# Nanobody design review: the SCO1 protein of Acaryochloris thomasi

The target was SCO1 from Acaryochloris thomasi, possibly a single domain of the full protein. Its site combined helical surfaces, bearing both nonpolar and charged side chains, with neighbouring loops.

Target sequence: MLSSQPVTSQISKPQLFWAVPAFSLQDQDQHTLRQKDLLGQVWVASFIYTSCPDVCPLITRQMAALRDALATSNLLGDSVRLVSFSVDPRRDTPSVLRRYAQDFDAENVQEWSFVTGKPAQMLQLLTEGFHLIVEPNVQAVSGEQSQTHSAATDEIAHSNRAMVIDRCGQVRAIHPVLDPERFRQLVTDLNSVVQEASDCAATVG

Starting nanobody: QVQLQESGGGLVQAGGSLRLSCAVSGITFSKYLMYWYRQAPGKQRELVAIITKSGTKYYADSAKGRFTISRDNTKNTVYLQMDNLKPEDTAVYYCNAWRGSRDYWGQGTQVTVSS

A model of the two together, with the target as the first chain:
């Protein structure tokens, strides 16, 4: 359960990392999700792919634990939204993501979106917009050639981190979700951001 | 009451095979993701394999090519077929049924692989 206790140590000024850039992606219901559609909401980004050869479903399992805690605290959907970005959009089509979402009981797209898009657009968003590390796609690479543009089209961004994004589209917290201590810190930072005043429009005019 | 009962463990020679079973009662089995974990003495529990509600399978590196997870929703049972066993596969193997906040564990079954 998310803590209802005030977070006195982080309340006034959680970190400000960077702004999430504009994007236009497709969710598991084949509807378009744009970055501007998330403005005014706090949301948590995570990064997954459904054909991961190892522990990646544990990331989604941790995000499901966060989803349940948010639901118990009456924050899910209206106050806080979850968005999981595919790092392998060639394999993760909307229908594949819908099946994956169903496996985690994440069938309400307004509460938890799983998004995909064109491979080059997604790779650029994940690396330049979310600052993820690029790695070779071990499932796609079978030859010795890891080379320039083949590596670029066969590369995926990789991260076991989740990011808290405030109502103004700014990344405020970044934590690996498979580390229990850091997951607790993510929840603490999320609570702090949810409690912030929502006045970013006043400064931008 | 929710019960997960593993079986099929035992002593086996290196290179041999075992099939673990986990019979599940007290839940709607078809709605749960099923996991196999293992824990060797003095080590942390580690993931071995996952099978989702839709039948998608995931394997840890140590299990790939040697282990196969499967499920039978009519028998409320998940299986782990372990082939080409190695001494480092010696561990207690645990069955785990998961659905969001619902997280149930079996008591484990010992697998011992002699060299």
């Amino acid at each position: 359960m998310l803590s209802s206790q005030p977070v006195t140590s982080q309340i006034s000024k959680p970190q400000l990392f960077w702004a999430v850039p504009a994007f236009s992606l497709q969710d598991q219901d084949q509807h378009t999700l744009r970055q501007k559609d998330l403005l005014g909401q706090v949301w948590v980004a995570s990064f997954i792919y459904t054909s991961c050869p190892d522990v990646c479903p544990l990331i989604t399992r941790q995000m499901a634990a966060l989803r349940d805690a948010l639901a118990t605290s009456n924050l899910l959907g209206d106050s806080v939204r979850l968005v999981s970005f595919s790092v392998d959009p060639r394999r993760d089509t909307p229908s594949v993501l819908r099946r994956y979402a169903q496996d985690f009981d994440a069938e309400n797209v307004q509460e938890w979106s799983f998004v995909t898009g064109k491979p080059a657009q997604m790779l650029q968003l994940l690396t330049e917009g979310f600052h993820l590390i690029v790695e070779p796609n071990v499932q796609a690479v079978s030859g010795e050639q890891s080379q320039t543009h083949s590596a670029a089209t066969d590369e995926i961004a990789h991260s076991n981190r989740a990011m808290v994004i405030d109502r103004c589209g700014q990344v405020r917290a970044i934590h690996p979700v498979l580390d229990p201590e850091r997951f607790r810190q993510l929840v603490t930072d999320l609570n702090s951001v949810v409690q912030e005043a929502s006045d970013c429009a006043a400064t931008v005019g | 009451q929710v019960q997960l009962q593993e079986s099929g463990g035992g002593l086996v020679q290196a290179g041999g095979s075992l099939r673990l079973s986990c019979a599940v009662s007290g839940i709607t089995f078809s709605k749960y993701l099923m996991y196999w974990y293992r824990q060797a003495p003095g080590k942390q529990r580690e993931l071995v394999a996952i099978i989702t509600k839709s039948g998608t399978k995931y394997y840890a590196d140590s299990a790939k090519g040697r282990f196969t997870i499967s499920r039978d929703n009519t028998k409320n049972t998940v299986y782990l077929q372990m082939d080409n066993l190695k001494p480092e596969d010696t561990a207690v193997y645990y069955c785990n049924a998961w659905r969001g906040s619902r997280d149930y564990w079996g008591q484990g079954t010992q697998v011992t692989v002699s060299s």

Residues are numbered sequentially along each chain, not by an antibody scheme. Every structure and outcome here reflects a model's prediction of the interface rather than a laboratory measurement. Each candidate was compared with the baseline, the best design up to that point.

## Leu33Ile + Tyr35Leu + Ser101Gln

In the binder's CDR1, Leu33 rested on target Phe104 and Tyr35 on target Leu58 and Arg61; in CDR3, the backbone of Ser101 hydrogen-bonded to target Asp68. With these changes in place, the binder appeared in the model to underperform the baseline. Ile33 and Gln101 preserved their contacts, but Leu35 only grazed its partners. Losing the ring's reach may have been the cost, though it was not tested alone.

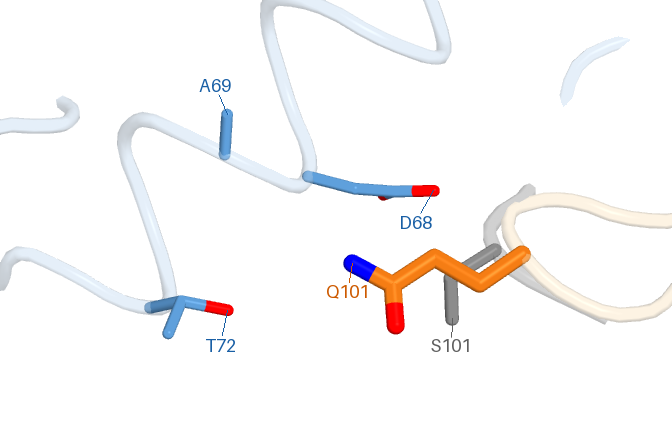
Ser101Gln is shown near target Asp68, Ala69 and Thr72, with the old side chain gray, the new one orange and target residues blue. These views use one predicted model apiece and draw its polar contacts as dashes; the text follows the consensus of the predictions, so the two can differ.

## Leu33Ile + Ile50Tyr

Binder Leu33 lay against target Phe104, and Ile50, in CDR2, against target Pro57. Following this pair, the target was predicted to be bound far worse than by the baseline. No reliable pose emerged. Ile33 had been accommodated in the previous candidate, which casts suspicion on the bulkier Tyr50.

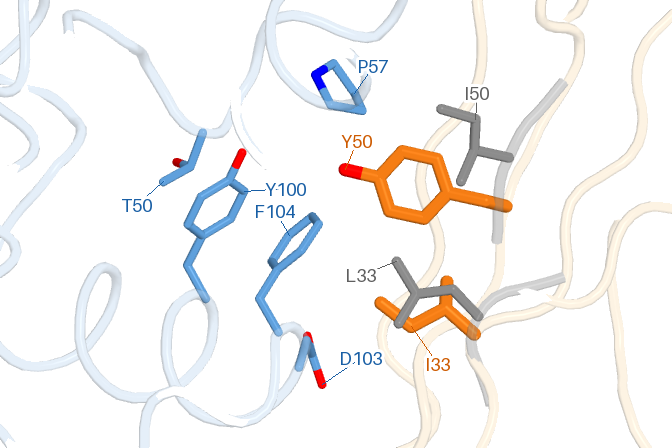
Leu33Ile + Ile50Tyr is shown with target Thr50, Pro57, Tyr100, Asp103 and Phe104.

## Thr52Tyr + Trp98Phe

Binder Thr52, in CDR2, hydrogen-bonded to target Asp103, while Trp98, in CDR3, covered target Arg61, Ala64 and Phe104. The model said the pair greatly weakened the interface. It could not place the binder with confidence, so crowding by Tyr52 remained only a guess.

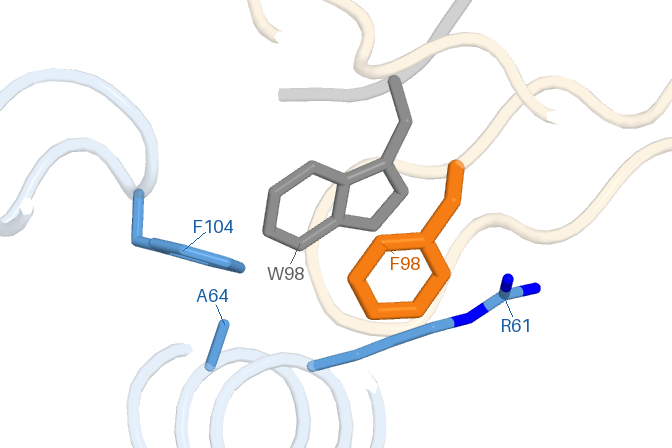
Trp98Phe is shown with target Arg61, Ala64 and Phe104.

## Thr52Leu + Lys57Thr

Binder Thr52 both touched and hydrogen-bonded to target Asp103; Lys57, also in CDR2, had no lasting contact. With these changes, the modelled binder held the target more firmly, and it became the baseline. Leu52 gave up the hydrogen bond but packed against target Tyr100 as well as Asp103, while Thr57 stayed off the interface. Added nonpolar contact was the likely benefit, although the two changes were never separated.

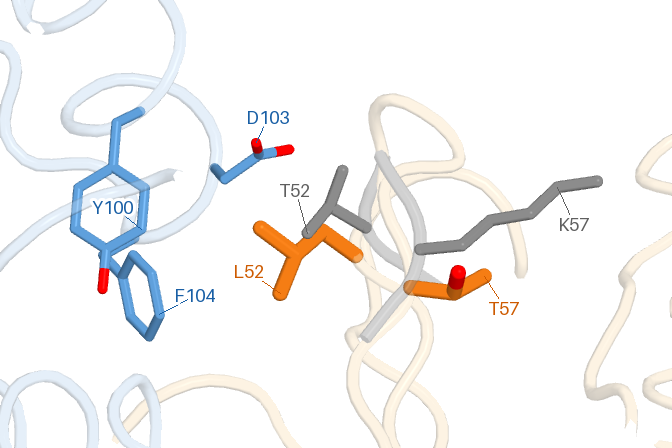
Thr52Leu + Lys57Thr is shown with target Tyr100, Asp103 and Phe104.

## Ser54Tyr

Binder Ser54, in CDR2, hydrogen-bonded to target Asp103 through both backbone and side chain. In our computational screen, Ser54Tyr was predicted to strengthen binding, and it was carried forward. Tyr54 retained the backbone bond and lay against target Arg99 and Asp103. Its broad ring probably buried enough surface to outweigh the lost side-chain bond.

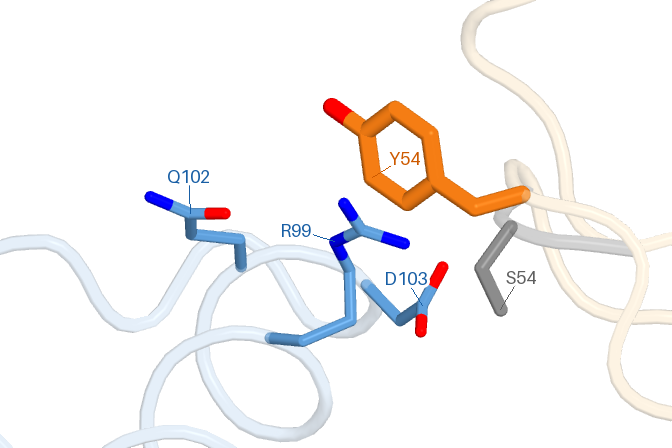
Ser54Tyr is shown with target Arg99, Gln102 and Asp103.

## Ile50Val

Binder Ile50 sat against target Val55 and Pro57. With Ile50Val in place, the binder was expected to underperform the baseline. Val50 made no consistent contact, suggesting that one methyl group's worth of reach mattered on this nonpolar patch.

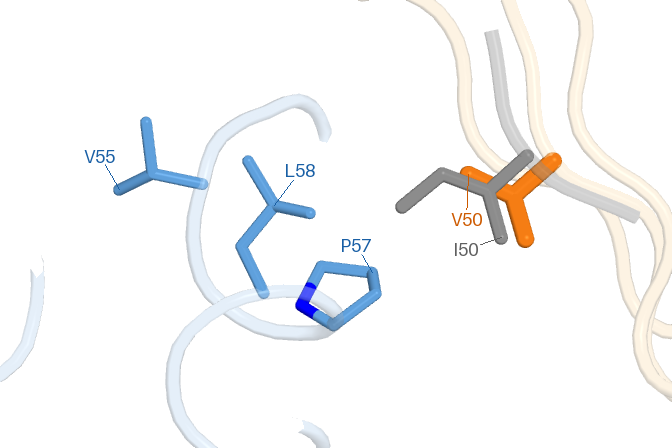
Ile50Val is shown with target Val55, Pro57 and Leu58.

## Tyr54Val

Binder Tyr54 packed against target Arg99 and Asp103, its backbone bonded to the latter. Following Tyr54Val, the target was predicted to be bound worse than by the baseline. Val54 lost all these contacts, and a new one between binder Leu33 and target Asp103 apparently did not compensate.

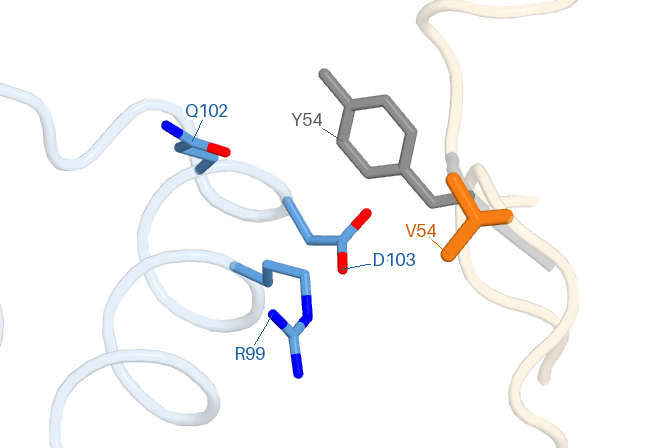
Tyr54Val is shown with target Arg99, Gln102 and Asp103.

## Tyr54Ile

This candidate also replaced binder Tyr54, with its packing on target Arg99 and its packing and backbone bond to target Asp103. The model said Tyr54Ile weakened the interface. Ile54 reached Arg99 but lost Asp103, which binder Leu33 again touched. Valine and isoleucine both branch next to the backbone, which may have disfavored the hydrogen bond that serine and tyrosine allowed.

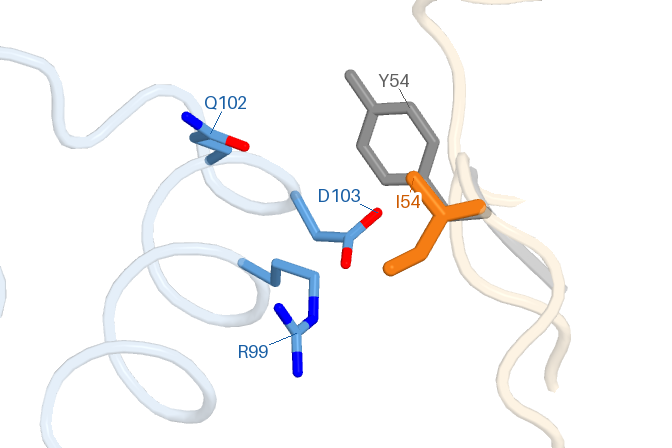
Tyr54Ile is shown with target Arg99, Gln102 and Asp103.

## Asp103Ile

The binder's own Asp103, in CDR3, formed a salt bridge with target Arg61. With Asp103Ile, the modelled binder held the target about as firmly, and the baseline stood. Ile103 scarcely met Arg61, so the bridge seemed to contribute little, as is common when water competes for the charges.

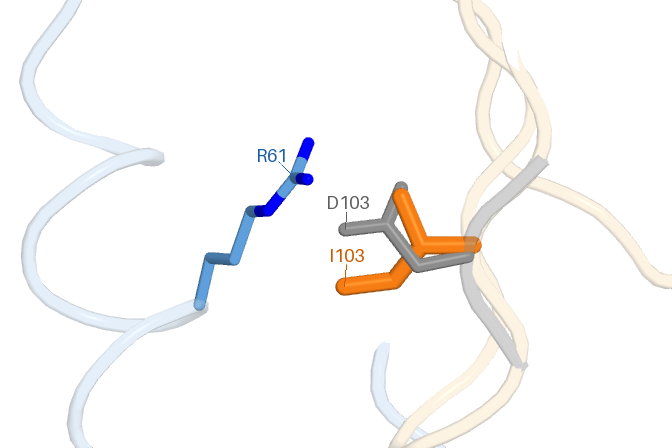
Binder Asp103Ile is shown with target Arg61.

## Tyr59Glu

Binder Tyr59, in CDR2, only brushed target Pro53, Asp54 and Val55. In our computational screen, Tyr59Glu was predicted to leave binding about unchanged, and it was not kept. Glu59 was equally peripheral. A close approach of like charges, binder Asp61 and target Asp54, disappeared without evident benefit.

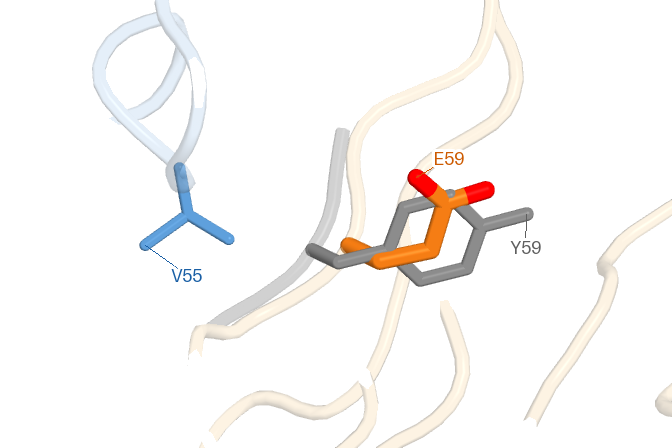
Tyr59Glu is shown with target Val55.

## Leu33Asn

Binder Leu33 made a nonpolar contact with target Phe104. With Leu33Asn in place, the binder was predicted to outbind the baseline, which it replaced. Asn33 hydrogen-bonded to the backbone of target Asp103, while binder Leu52 picked up Phe104 and Tyr54 gained target Gln102. Binder Lys53 lost a backbone bond to Asp103. The amide probably helped by satisfying a backbone polar group while a neighbour took over the nonpolar packing.

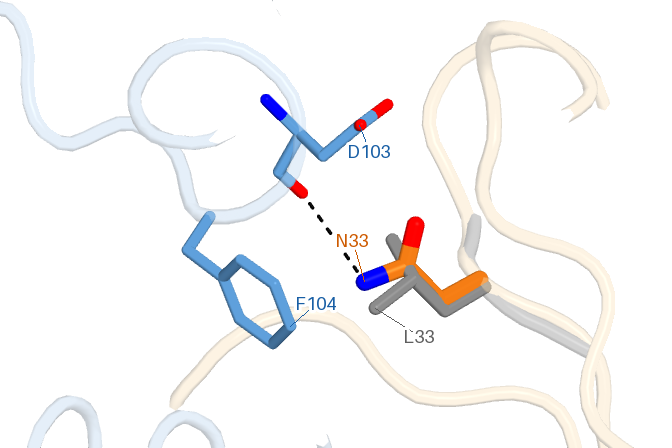
Leu33Asn is shown with target Asp103 and Phe104.

## Trp98Val + Ser101Arg + Asp103Asn

In the binder's CDR3, Trp98 covered target Arg61, Ala64 and Phe104, the Ser101 backbone bonded to target Asp68, and Asp103 paired with Arg61. Following these changes, the target was predicted to be bound better than by the baseline, and all three were carried forward.

Val98 touched only Arg61, and Asn103 hardly reached it. Arg101 kept the backbone bond and stretched across target Ala65, Asp68 and Ala69. Elsewhere, binder Tyr35 gained target Leu58, while binder Leu47, Tyr54 and Lys64 each lost a contact. Arginine's long chain plausibly suited the small alanines and nearby acid, but no single change could be credited.

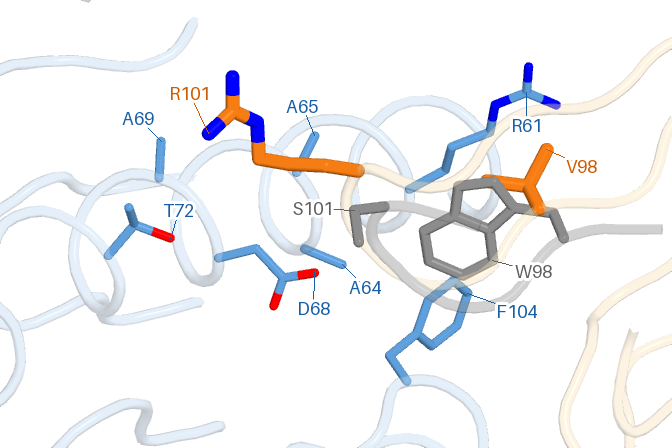
Ser101Arg and Trp98Val are shown with target Arg61, Ala64, Ala65, Asp68, Ala69 and Phe104.

## Asn33Phe + Ile50Val + Arg99Trp

Binder Asn33 bonded to the backbone of target Asp103, Ile50 met target Pro57, and Arg99, in CDR3, formed a salt bridge with target Asp105. The model said this combination severely weakened the interface, and it found no dependable pose. Val50 had already fared worse alone, and removing two polar interactions may have compounded that.

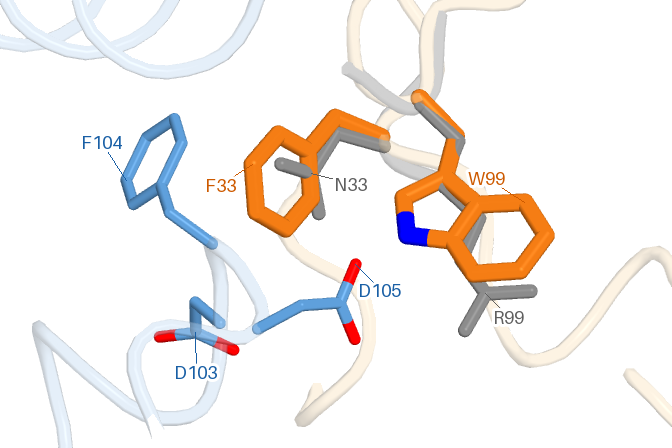
Asn33Phe and Arg99Trp are shown with target Asp103, Phe104 and Asp105, the variant laid onto the earlier design's pose.

## Tyr54Arg + Tyr58Lys

Binder Tyr54 engaged target Gln102 and Asp103. Tyr58, also in CDR2, packed against target Thr50, Cys52 and Pro57 and bonded to the Thr50 backbone. With both replaced, the modelled binder held the target far less firmly. Arg54 kept its contacts and added a hydrogen bond to Gln102. Lys58 bonded to the Thr50 and Cys52 backbones but packed only on Cys52. Lost ring packing at position 58 was the likelier cause, though it was not isolated.

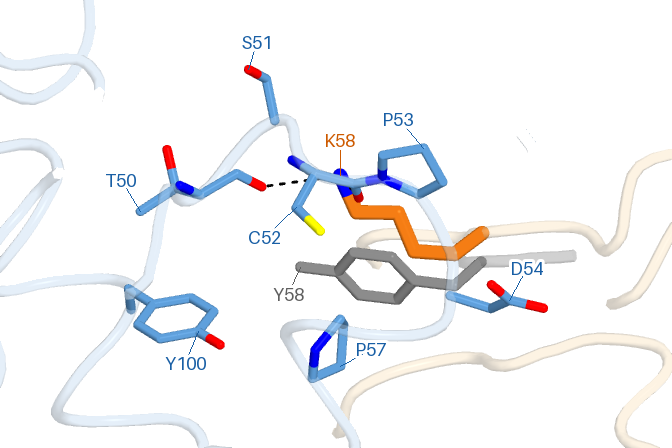
Tyr58Lys is shown with target Thr50, Cys52, Pro53, Asp54 and Pro57.

## Ile50Glu + Val98Ile + Arg101Tyr

Binder Ile50 touched target Pro57, Val98 touched target Arg61, and Arg101 spanned target Ala65, Asp68 and Ala69. In our computational screen, this trio was predicted to weaken binding sharply. Without a trustworthy pose, contacts could not explain the result, though burying a glutamate against proline would be expected to be costly.

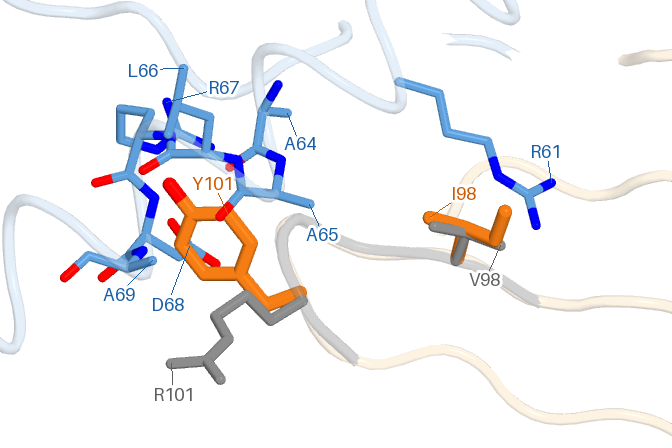
Arg101Tyr and Val98Ile are shown with target Arg61, Ala65, Asp68 and Ala69, the variant laid onto the earlier design's pose.

## The resulting design and what the target wants

The best design carried Leu33Asn + Thr52Leu + Ser54Tyr + Lys57Thr + Trp98Val + Ser101Arg + Asp103Asn. It was predicted to bind far better than the starting nanobody, with a confidently modelled interface.

Final nanobody: QVQLQESGGGLVQAGGSLRLSCAVSGITFSKYNMYWYRQAPGKQRELVAIILKYGTTYYADSAKGRFTISRDNTKNTVYLQMDNLKPEDTAVYYCNAVRGRRNYWGQGTQVTVSS

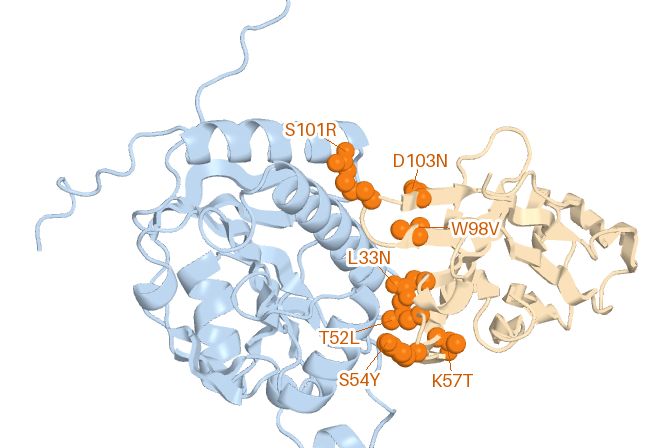
The final complex is shown with the target pale blue, the binder pale orange and side chains that differ from the start as orange spheres.

Around target Tyr100 to Asp105, the predictions favored mixed chemistry from the binder: a small amide at 33 for the backbone, leucine at 52 for the aromatic rings, and tyrosine at 54. Binder Lys53 and Arg99 supplied salt bridges to target Asp105, though neither was tested alone.

Around target Pro57 and Leu58, they favored keeping the packing of binder Ile50, Tyr35 and Tyr58, with the clearest evidence at 50. On the adjoining helical surface, the preferred combination put binder Val98 beside target Arg61 and Arg101 across target Ala65 to Ala69. Binder positions 59 and 103 appeared tolerant.

The predictions argued against valine or isoleucine at binder position 54 and against shortening Ile50. Less certainly, since these changes came in combinations, they also discouraged bulk or charge at 50, an aromatic ring at 33 or 52, and giving up the rings at 35 and 58.